Engineer: The target is a helix-turn-helix transcriptional regulator from Bacillaceae: MVHYEPSSFHLIREIKRMMTEKEYYFLLRRKKKITHIEIAKHIGCSQSLISRYERGNSDMSKIKIEKYRSYIDQK

The starting nanobody, numbered sequentially, is: QVQLQESGGGLVQPGGSLTLSCAASGYTKDIDWMGWFRQAPGKENEGVAAIDVELKILTYADSVKGRFTISRDNAKDTVYLRMNSLKPEDTAIYYCASVDDFGVSGGDYTYWGQGTQVTVSS

Modelled complex:
Amino acid sequence: MVHYEPSSFHLIREIKRMMTEKEYYFLLRRKKKITHIEIAKHIGCSQSLISRYERGNSDMSKIKIEKYRSYIDQK
Amino acid sequence: QVQLQESGGGLVQPGGSLTLSCAASGYTKDIDWMGWFRQAPGKENEGVAAIDVELKILTYADSVKGRFTISRDNAKDTVYLRMNSLKPEDTAIYYCASVDDFGVSGGDYTYWGQGTQVTVSS
């Protein structure tokens, strides 16, 4: 059963709104202790690409971003 | 269950400073995020600042960046909001809130304090 209060959904939404999707997944990856090596292996890319993507120094293909986010969500 | 108690609100002149405190009690070991939210008359409740308890990652609303600082005393389960260079538009009821499992599980365990009034006026 969902423990529902209107302020609960508002609170979570406001925290997420104070960060970008990239920042959110960077935070979530670290909270779940997923290393660059681990996620690079899953995606099929170098760990330096993951590091540069997270720091905003390089982009990744849409497919790689989807795999990155999906892996973090599932773990 | 978590209880949150805000304190430190009051009346202050423009340009002044104020520090809010939020003490958490109860089952605090599972708190993932703590933060400050505010509601001004006739406006929607908005996020002000939040801190990730484990990683110490801080986030701020654009309107308060450079003026407000969130911090946490791990030993006391207490979060602070140091507010500098206060403006009349910062006038609001400030609420403390916590989240137990932000973005990691399906749980919706959030808690919300009763609020403390901050008034910035001449």

Analyst: Every structure and every judgment about binding here comes from computation rather than experiment.

Engineer: The first step gives the binder methionine in place of Gly103, which grazes target Leu28 and Lys32, and leucine in place of Asp108, which grazes target Ser8. What happens?

Analyst: The calculation is indifferent, so the starting design remains the baseline. Met103 lies against target Leu28, Lys31 and Lys32 without evident benefit, while Leu108 stays peripheral.

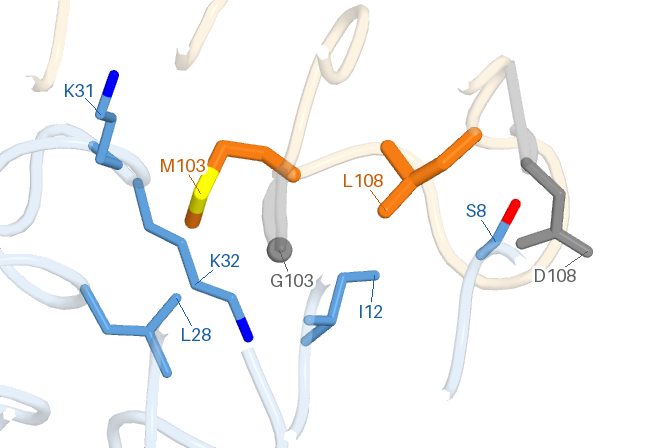
Methionine in place of Gly103 and leucine in place of Asp108 near target Ser8, Leu28 and Lys31, with old side chains gray, new ones orange and target residues blue. These views use one predicted model apiece and draw its polar contacts as dashes; the text counts only contacts that most of the models share.

Engineer: What about proline in place of Asp52, which salt-bridges target Lys31, and asparagine in place of Phe102, which contacts target Ile12, Ile15 and Tyr24?

Analyst: That is strongly disfavored, and no reliable pose emerges. Polar asparagine may suit that hydrophobic patch poorly, or proline may distort CDR2.

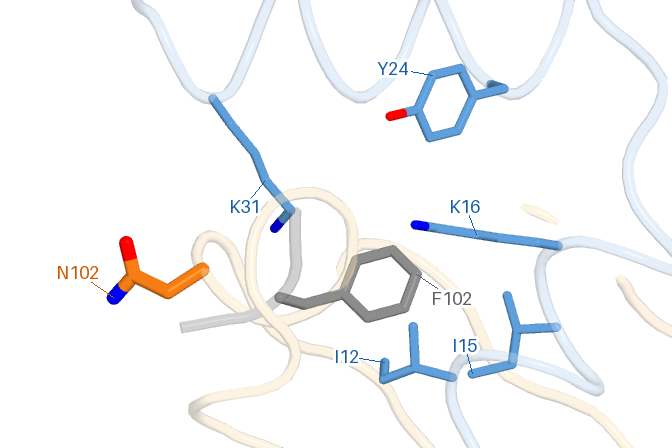
Asparagine in place of Phe102, near target Ile12, Ile15 and Tyr24.

Engineer: Binder Asp32 also pairs with target Lys31, while Thr110 hydrogen-bonds to target Ser8 and touches Leu11. And with glycine in place of Asp32 and serine in place of Thr110?

Analyst: The result is about level, so neither is kept. Ser110 retains both neighbors, but the hydrogen bond and salt bridge disappear, suggesting both are dispensable.

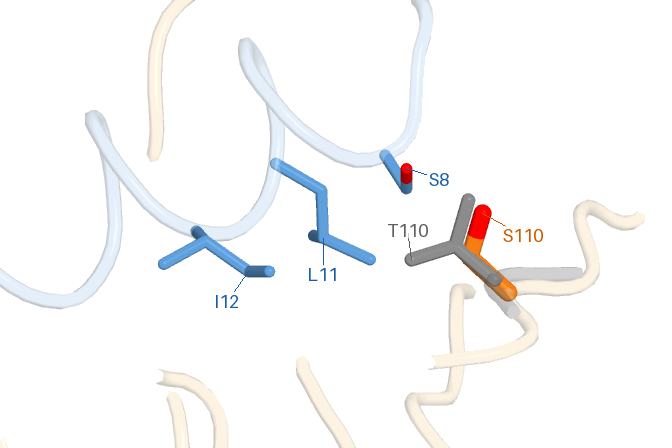
Serine in place of Thr110, beside target Ser8, Leu11 and Ile12.

Engineer: How about arginine in place of Ala97, which rests on target Leu11, and leucine in place of Tyr111, which has no lasting target contact?

Analyst: The calculation heavily disfavors them and cannot place the binder confidently. A long, charged arginine may not fit against Leu11, though losing Tyr111 could also unsettle CDR3.

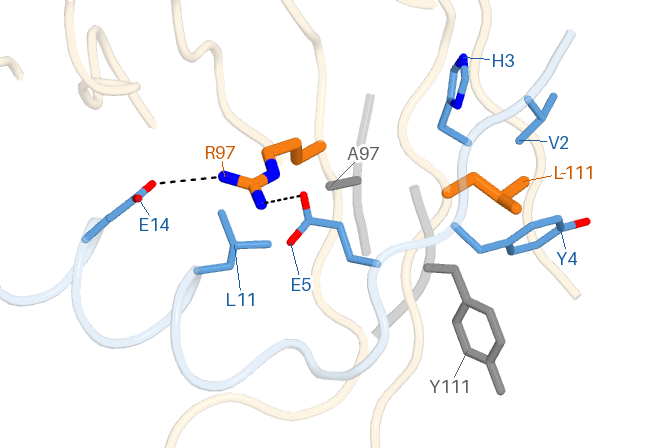
Arginine in place of Ala97 and leucine in place of Tyr111, with target Tyr4, Leu11 and Glu14.

Engineer: And valine in place of Phe102 alone, at target Ile12, Ile15 and Tyr24?

Analyst: It is disfavored, with an uncertain pose. Valine is hydrophobic but probably too short to cover the patch.

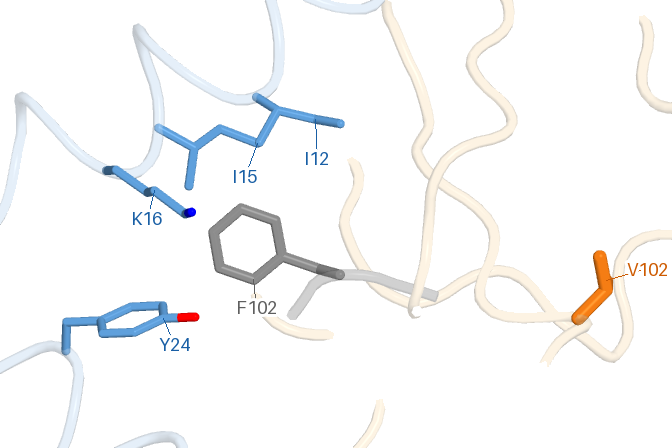
Valine in place of Phe102, overlaid on the earlier pose beside target Ile12, Ile15 and Tyr24.

Engineer: Suppose that patch gets tyrosine in place of Phe102, with asparagine in place of Asp52, the partner of target Lys31?

Analyst: There is no clear preference, and the baseline stands. Tyr102 contacts target Ile12, Ile15 and Met19, so the ring apparently still serves. Asn52 gives up the salt bridge without obvious cost.

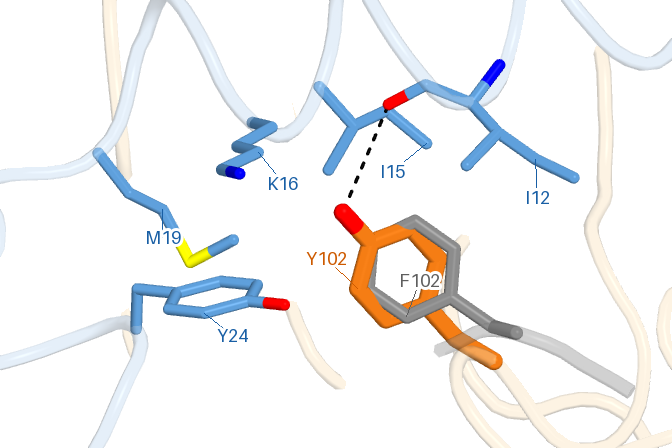
Tyrosine in place of Phe102, among target Ile12, Ile15 and Met19.

Engineer: What does phenylalanine in place of Gly103 do, where glycine only brushes target Leu28 and Lys32?

Analyst: This mutation is favored and enters the baseline. The ring settles against target Tyr24, Leu27, Leu28 and Lys31, although binder Phe102 loses Tyr24. It probably buries nonpolar surface that glycine leaves open, including Tyr24 and Leu27, which the earlier methionine misses.

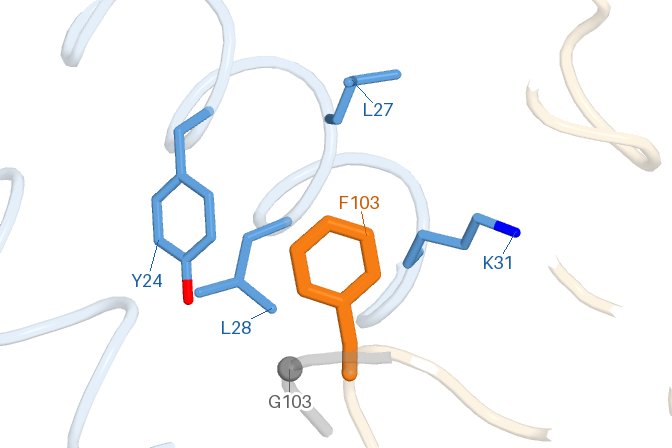
Phenylalanine in place of Gly103, with target Tyr24, Leu27, Leu28 and Lys31.

Engineer: Next is glycine in place of Ala97, which touches target Leu11, and isoleucine in place of Phe102, now against target Ile12, Ile15 and Lys16.

Analyst: They roughly tie with the baseline and are not kept. Gly97 loses its contact, while Ile102 touches Ile15 and makes a backbone hydrogen bond to Lys16. A sizable aliphatic residue seems tolerable, at least beside binder Phe103.

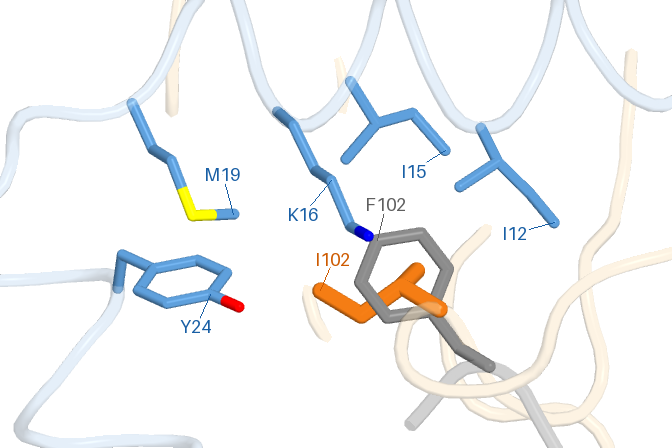
Isoleucine in place of Phe102, near target Ile12, Ile15 and Lys16.

Engineer: What about glutamate in place of Phe102 on that same surface, plus tryptophan in place of Glu54, which salt-bridges target Lys31 and Lys33?

Analyst: The pair is strongly disfavored, leaving no dependable pose. Burying a charge against isoleucines is likely costly, but the tryptophan may contribute too.

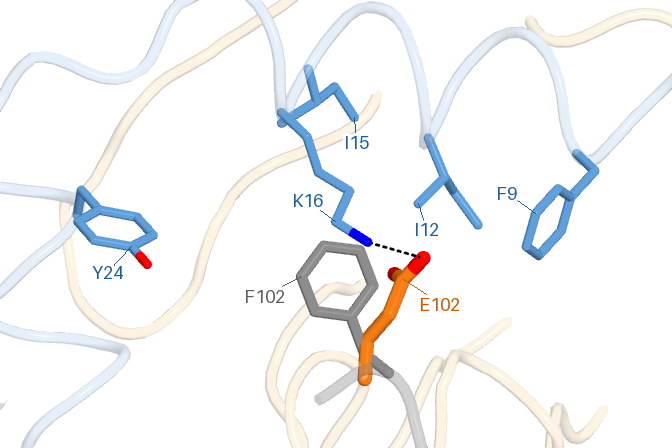
Glutamate in place of Phe102, near target Ile12, Ile15 and Lys16.

Engineer: Binder Leu55 touches target Leu27, Arg30 and Lys31, and Val99 touches target Leu11 and Ile12. How do glutamate in place of Leu55 and leucine in place of Val99 fare?

Analyst: The calculation favors them, and both carry forward. Glu55 salt-bridges target Arg30 and lies along Phe26 and Leu27, while Leu99 keeps valine's partners. The new charge pair or fuller packing could explain it. Binder Asp32, Asp52 and Glu54 all release target Lys31, again suggesting those bridges matter little.

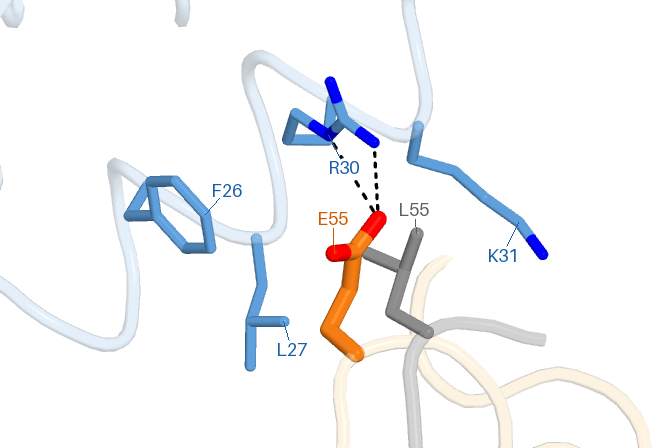
Glutamate in place of Leu55, with target Phe26, Leu27 and Arg30.

Engineer: And asparagine in place of Ser98, which skims target Leu11, with isoleucine in place of Thr110, which meets target Ser8 and Leu11?

Analyst: That step is disfavored. Asn98 makes no stable contact, and Ile110 touches target Ser8 and Ile12, while binder Leu99 loses Ile12. The bulkier isoleucine may compete with that leucine.

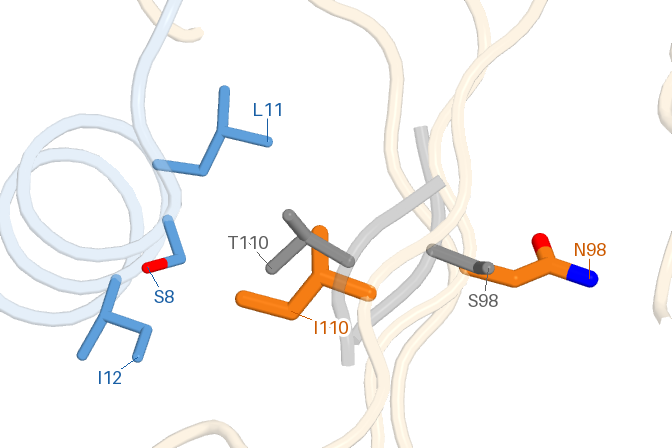
Isoleucine in place of Thr110 and asparagine in place of Ser98, near target Ser8, Leu11 and Ile12.

Engineer: What if that spot has serine in place of Thr110, with alanine in place of Asp108, which now lacks a steady target contact?

Analyst: This is favored and becomes the baseline. Ser110 rests on target Ser8 and Ala108 just reaches it, which hardly explains the gain. Serine appears in an earlier neutral pair, so removing the charge may matter, but neither mutation is isolated.

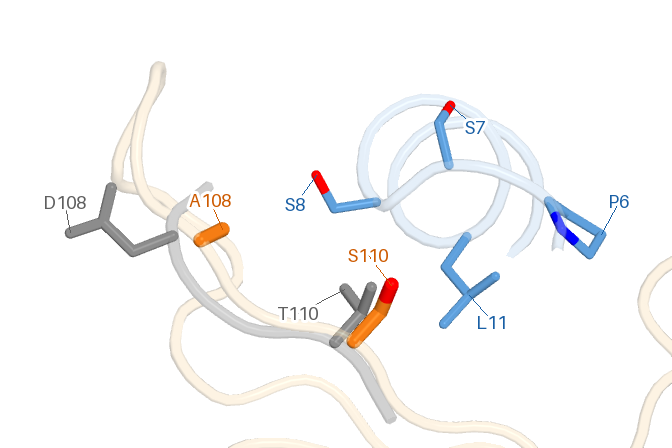
Serine in place of Thr110 and alanine in place of Asp108, near target Ser7, Ser8 and Leu11.

Engineer: Binder Phe102 now spans target Ile12, Ile15, Lys16, Met19 and Tyr24, and Phe103 covers target Tyr24, Leu27, Leu28 and Lys31. What about methionine in place of Phe102 and leucine in place of Phe103?

Analyst: They are disfavored by a wide margin. Met102 reaches target Ile15, Lys16 and Leu27, and Leu103 keeps only Leu28 and Lys31. Neither touches Tyr24, so these flexible chains probably cannot replace the rings' broad coverage.

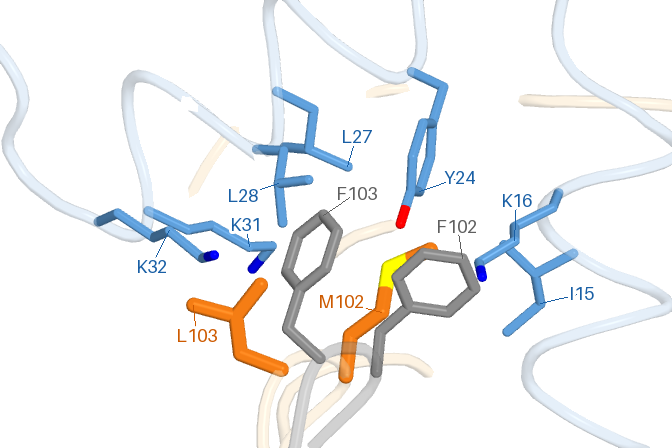
Methionine in place of Phe102 and leucine in place of Phe103, with target Ile15, Tyr24 and Leu28.

Engineer: How about leucine in place of Glu55, reverting the residue that pairs with target Arg30 and touches Phe26 and Leu27?

Analyst: The calculation disfavors it. Leu55 touches target Arg30 and Lys31, and binder Asp32, Asp52 and Glu54 regain their Lys31 bridges without making up the loss. This isolates a benefit from Glu55, plausibly its pairing with Arg30.

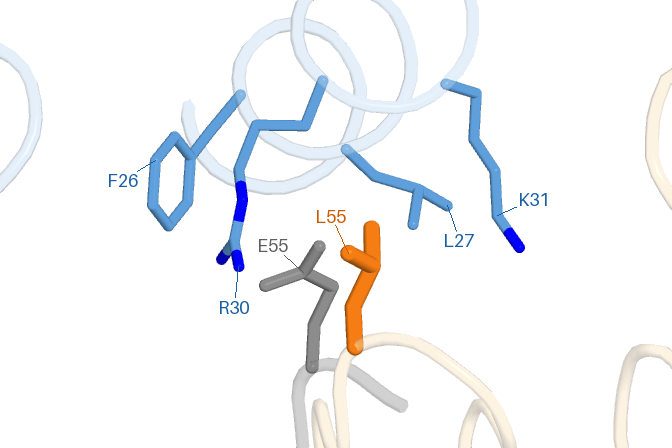
Leucine in place of Glu55, beside target Phe26, Arg30 and Lys31.

Engineer: Next comes phenylalanine in place of Trp33, which covers target Ile15, Met19 and Leu27 from CDR1, and threonine in place of Leu58, which grazes target Glu23.

Analyst: The combination is disfavored. Phe33 keeps Ile15 and Met19 but misses Leu27, and Thr58 has no lasting contact. The smaller ring's shorter reach is one likely cause.

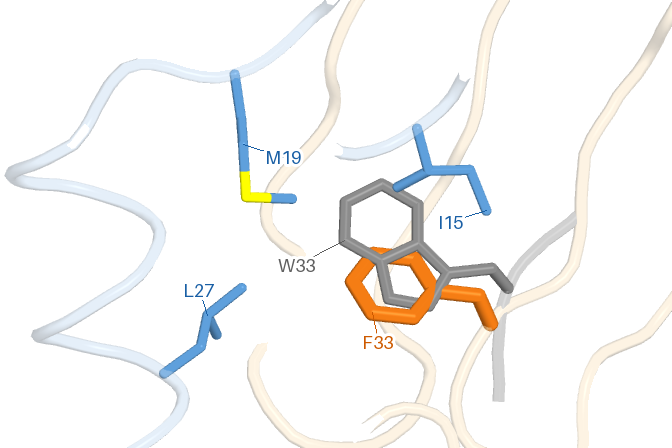
Phenylalanine in place of Trp33, with target Ile15, Met19 and Leu27.

Engineer: In CDR2, Asp52 now only brushes target Leu27, while Ile57 contacts target Glu23, Phe26 and Leu27. What of alanine in place of Asp52 and valine in place of Ile57?

Analyst: Together they are favored and join the baseline. Val57 keeps the same partners, Ala52 has none, and binder Glu54 gains a bridge to target Arg30 while Leu99 regains target Leu11. Shedding bulk and an unpaired charge may let the loop settle better.

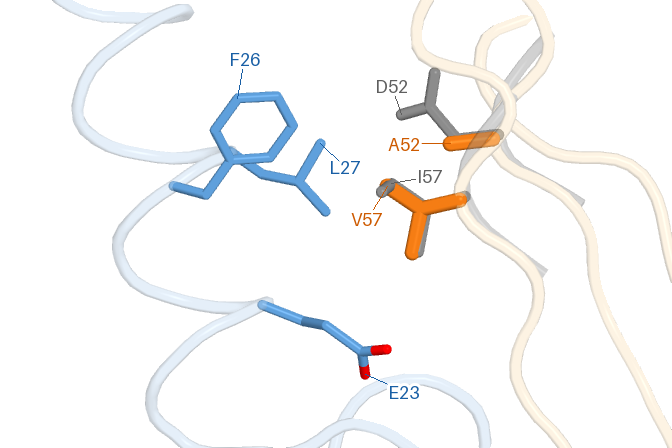
Valine in place of Ile57 and alanine in place of Asp52, near target Glu23, Phe26 and Leu27.

Engineer: And tyrosine in place of Phe102 with leucine in place of Phe103, where the rings share target Tyr24 and stretch from Ile12 to Lys31?

Analyst: The calculation strongly disfavors that. Tyr102 scarcely reaches Ile12, and Leu103 contacts only target Lys31 and Lys32. Since tyrosine is tolerated earlier and both Leu103 variants fare badly, losing Phe103 is the likelier cause, though it is not tested alone here.

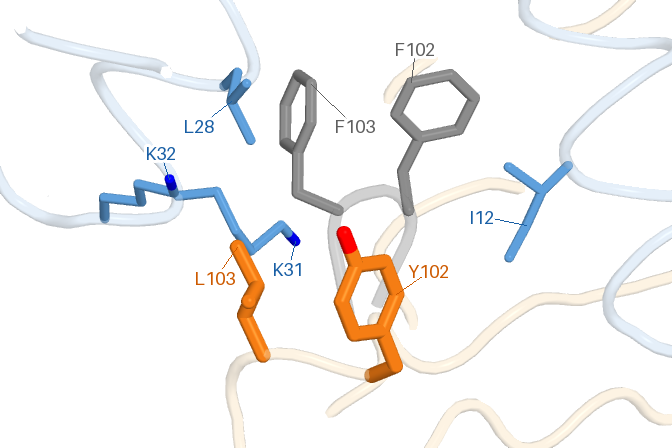
Tyrosine in place of Phe102 and leucine in place of Phe103, with the old binder overlaid on the new pose near target Ile12, Lys31 and Lys32.

Engineer: What about tyrosine in place of Glu54, now paired with target Arg30, and methionine in place of Ala97, against target Leu11?

Analyst: They are disfavored. Tyr54 makes no steady contact, and Met97 touches target Leu11 and Ile15 while binder Phe37 and Ala50 lose Ile15. The missing salt bridge, crowding by methionine or both may be responsible.

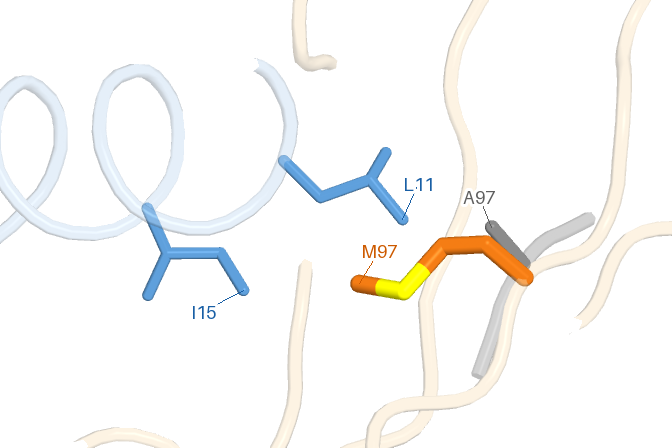
Methionine in place of Ala97, beside target Leu11 and Ile15.

Engineer: Which design comes out best overall?

Analyst: The one carrying Ala52, Glu55, Val57, Leu99, Phe103, Ala108 and Ser110 is strongly favored over the start, with a confidently predicted interface: QVQLQESGGGLVQPGGSLTLSCAASGYTKDIDWMGWFRQAPGKENEGVAAIAVEEKVLTYADSVKGRFTISRDNAKDTVYLRMNSLKPEDTAIYYCASLDDFFVSGGAYSYWGQGTQVTVSS

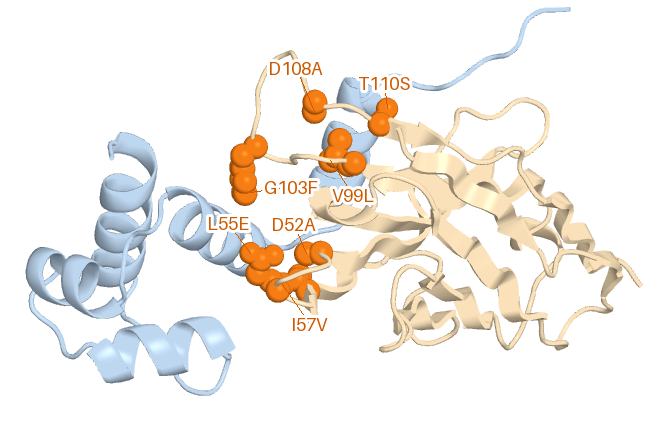
The final complex, with the target pale blue, the binder pale orange and mutated side chains as orange spheres.

Engineer: So what does this target want from a binder?

Analyst: The predictions favor broad hydrophobic coverage of its helices. Binder Trp33, Phe102 and Phe103 cover target Ile12, Ile15, Met19, Tyr24, Leu27 and Leu28. Position 103 does best with phenylalanine, while 102 accepts tyrosine or isoleucine in some settings. Binder Phe37, Ala97, Leu99 and Trp112 surround target Leu11, and framework Asn45 and Gly47 hydrogen-bond to target His10 and Glu14.

They also favor glutamate at binder position 55, and possibly 54, facing target Arg30, whereas extra salt bridges to target Lys31 bring no evident gain. Small residues suit binder positions 52, 57, 108 and 110, though that evidence comes from paired mutations. The calculation argues against valine at 102 and, again from pairs, against asparagine or glutamate there, leucine at 103, a smaller ring at 33, and bulk at 97 or 110.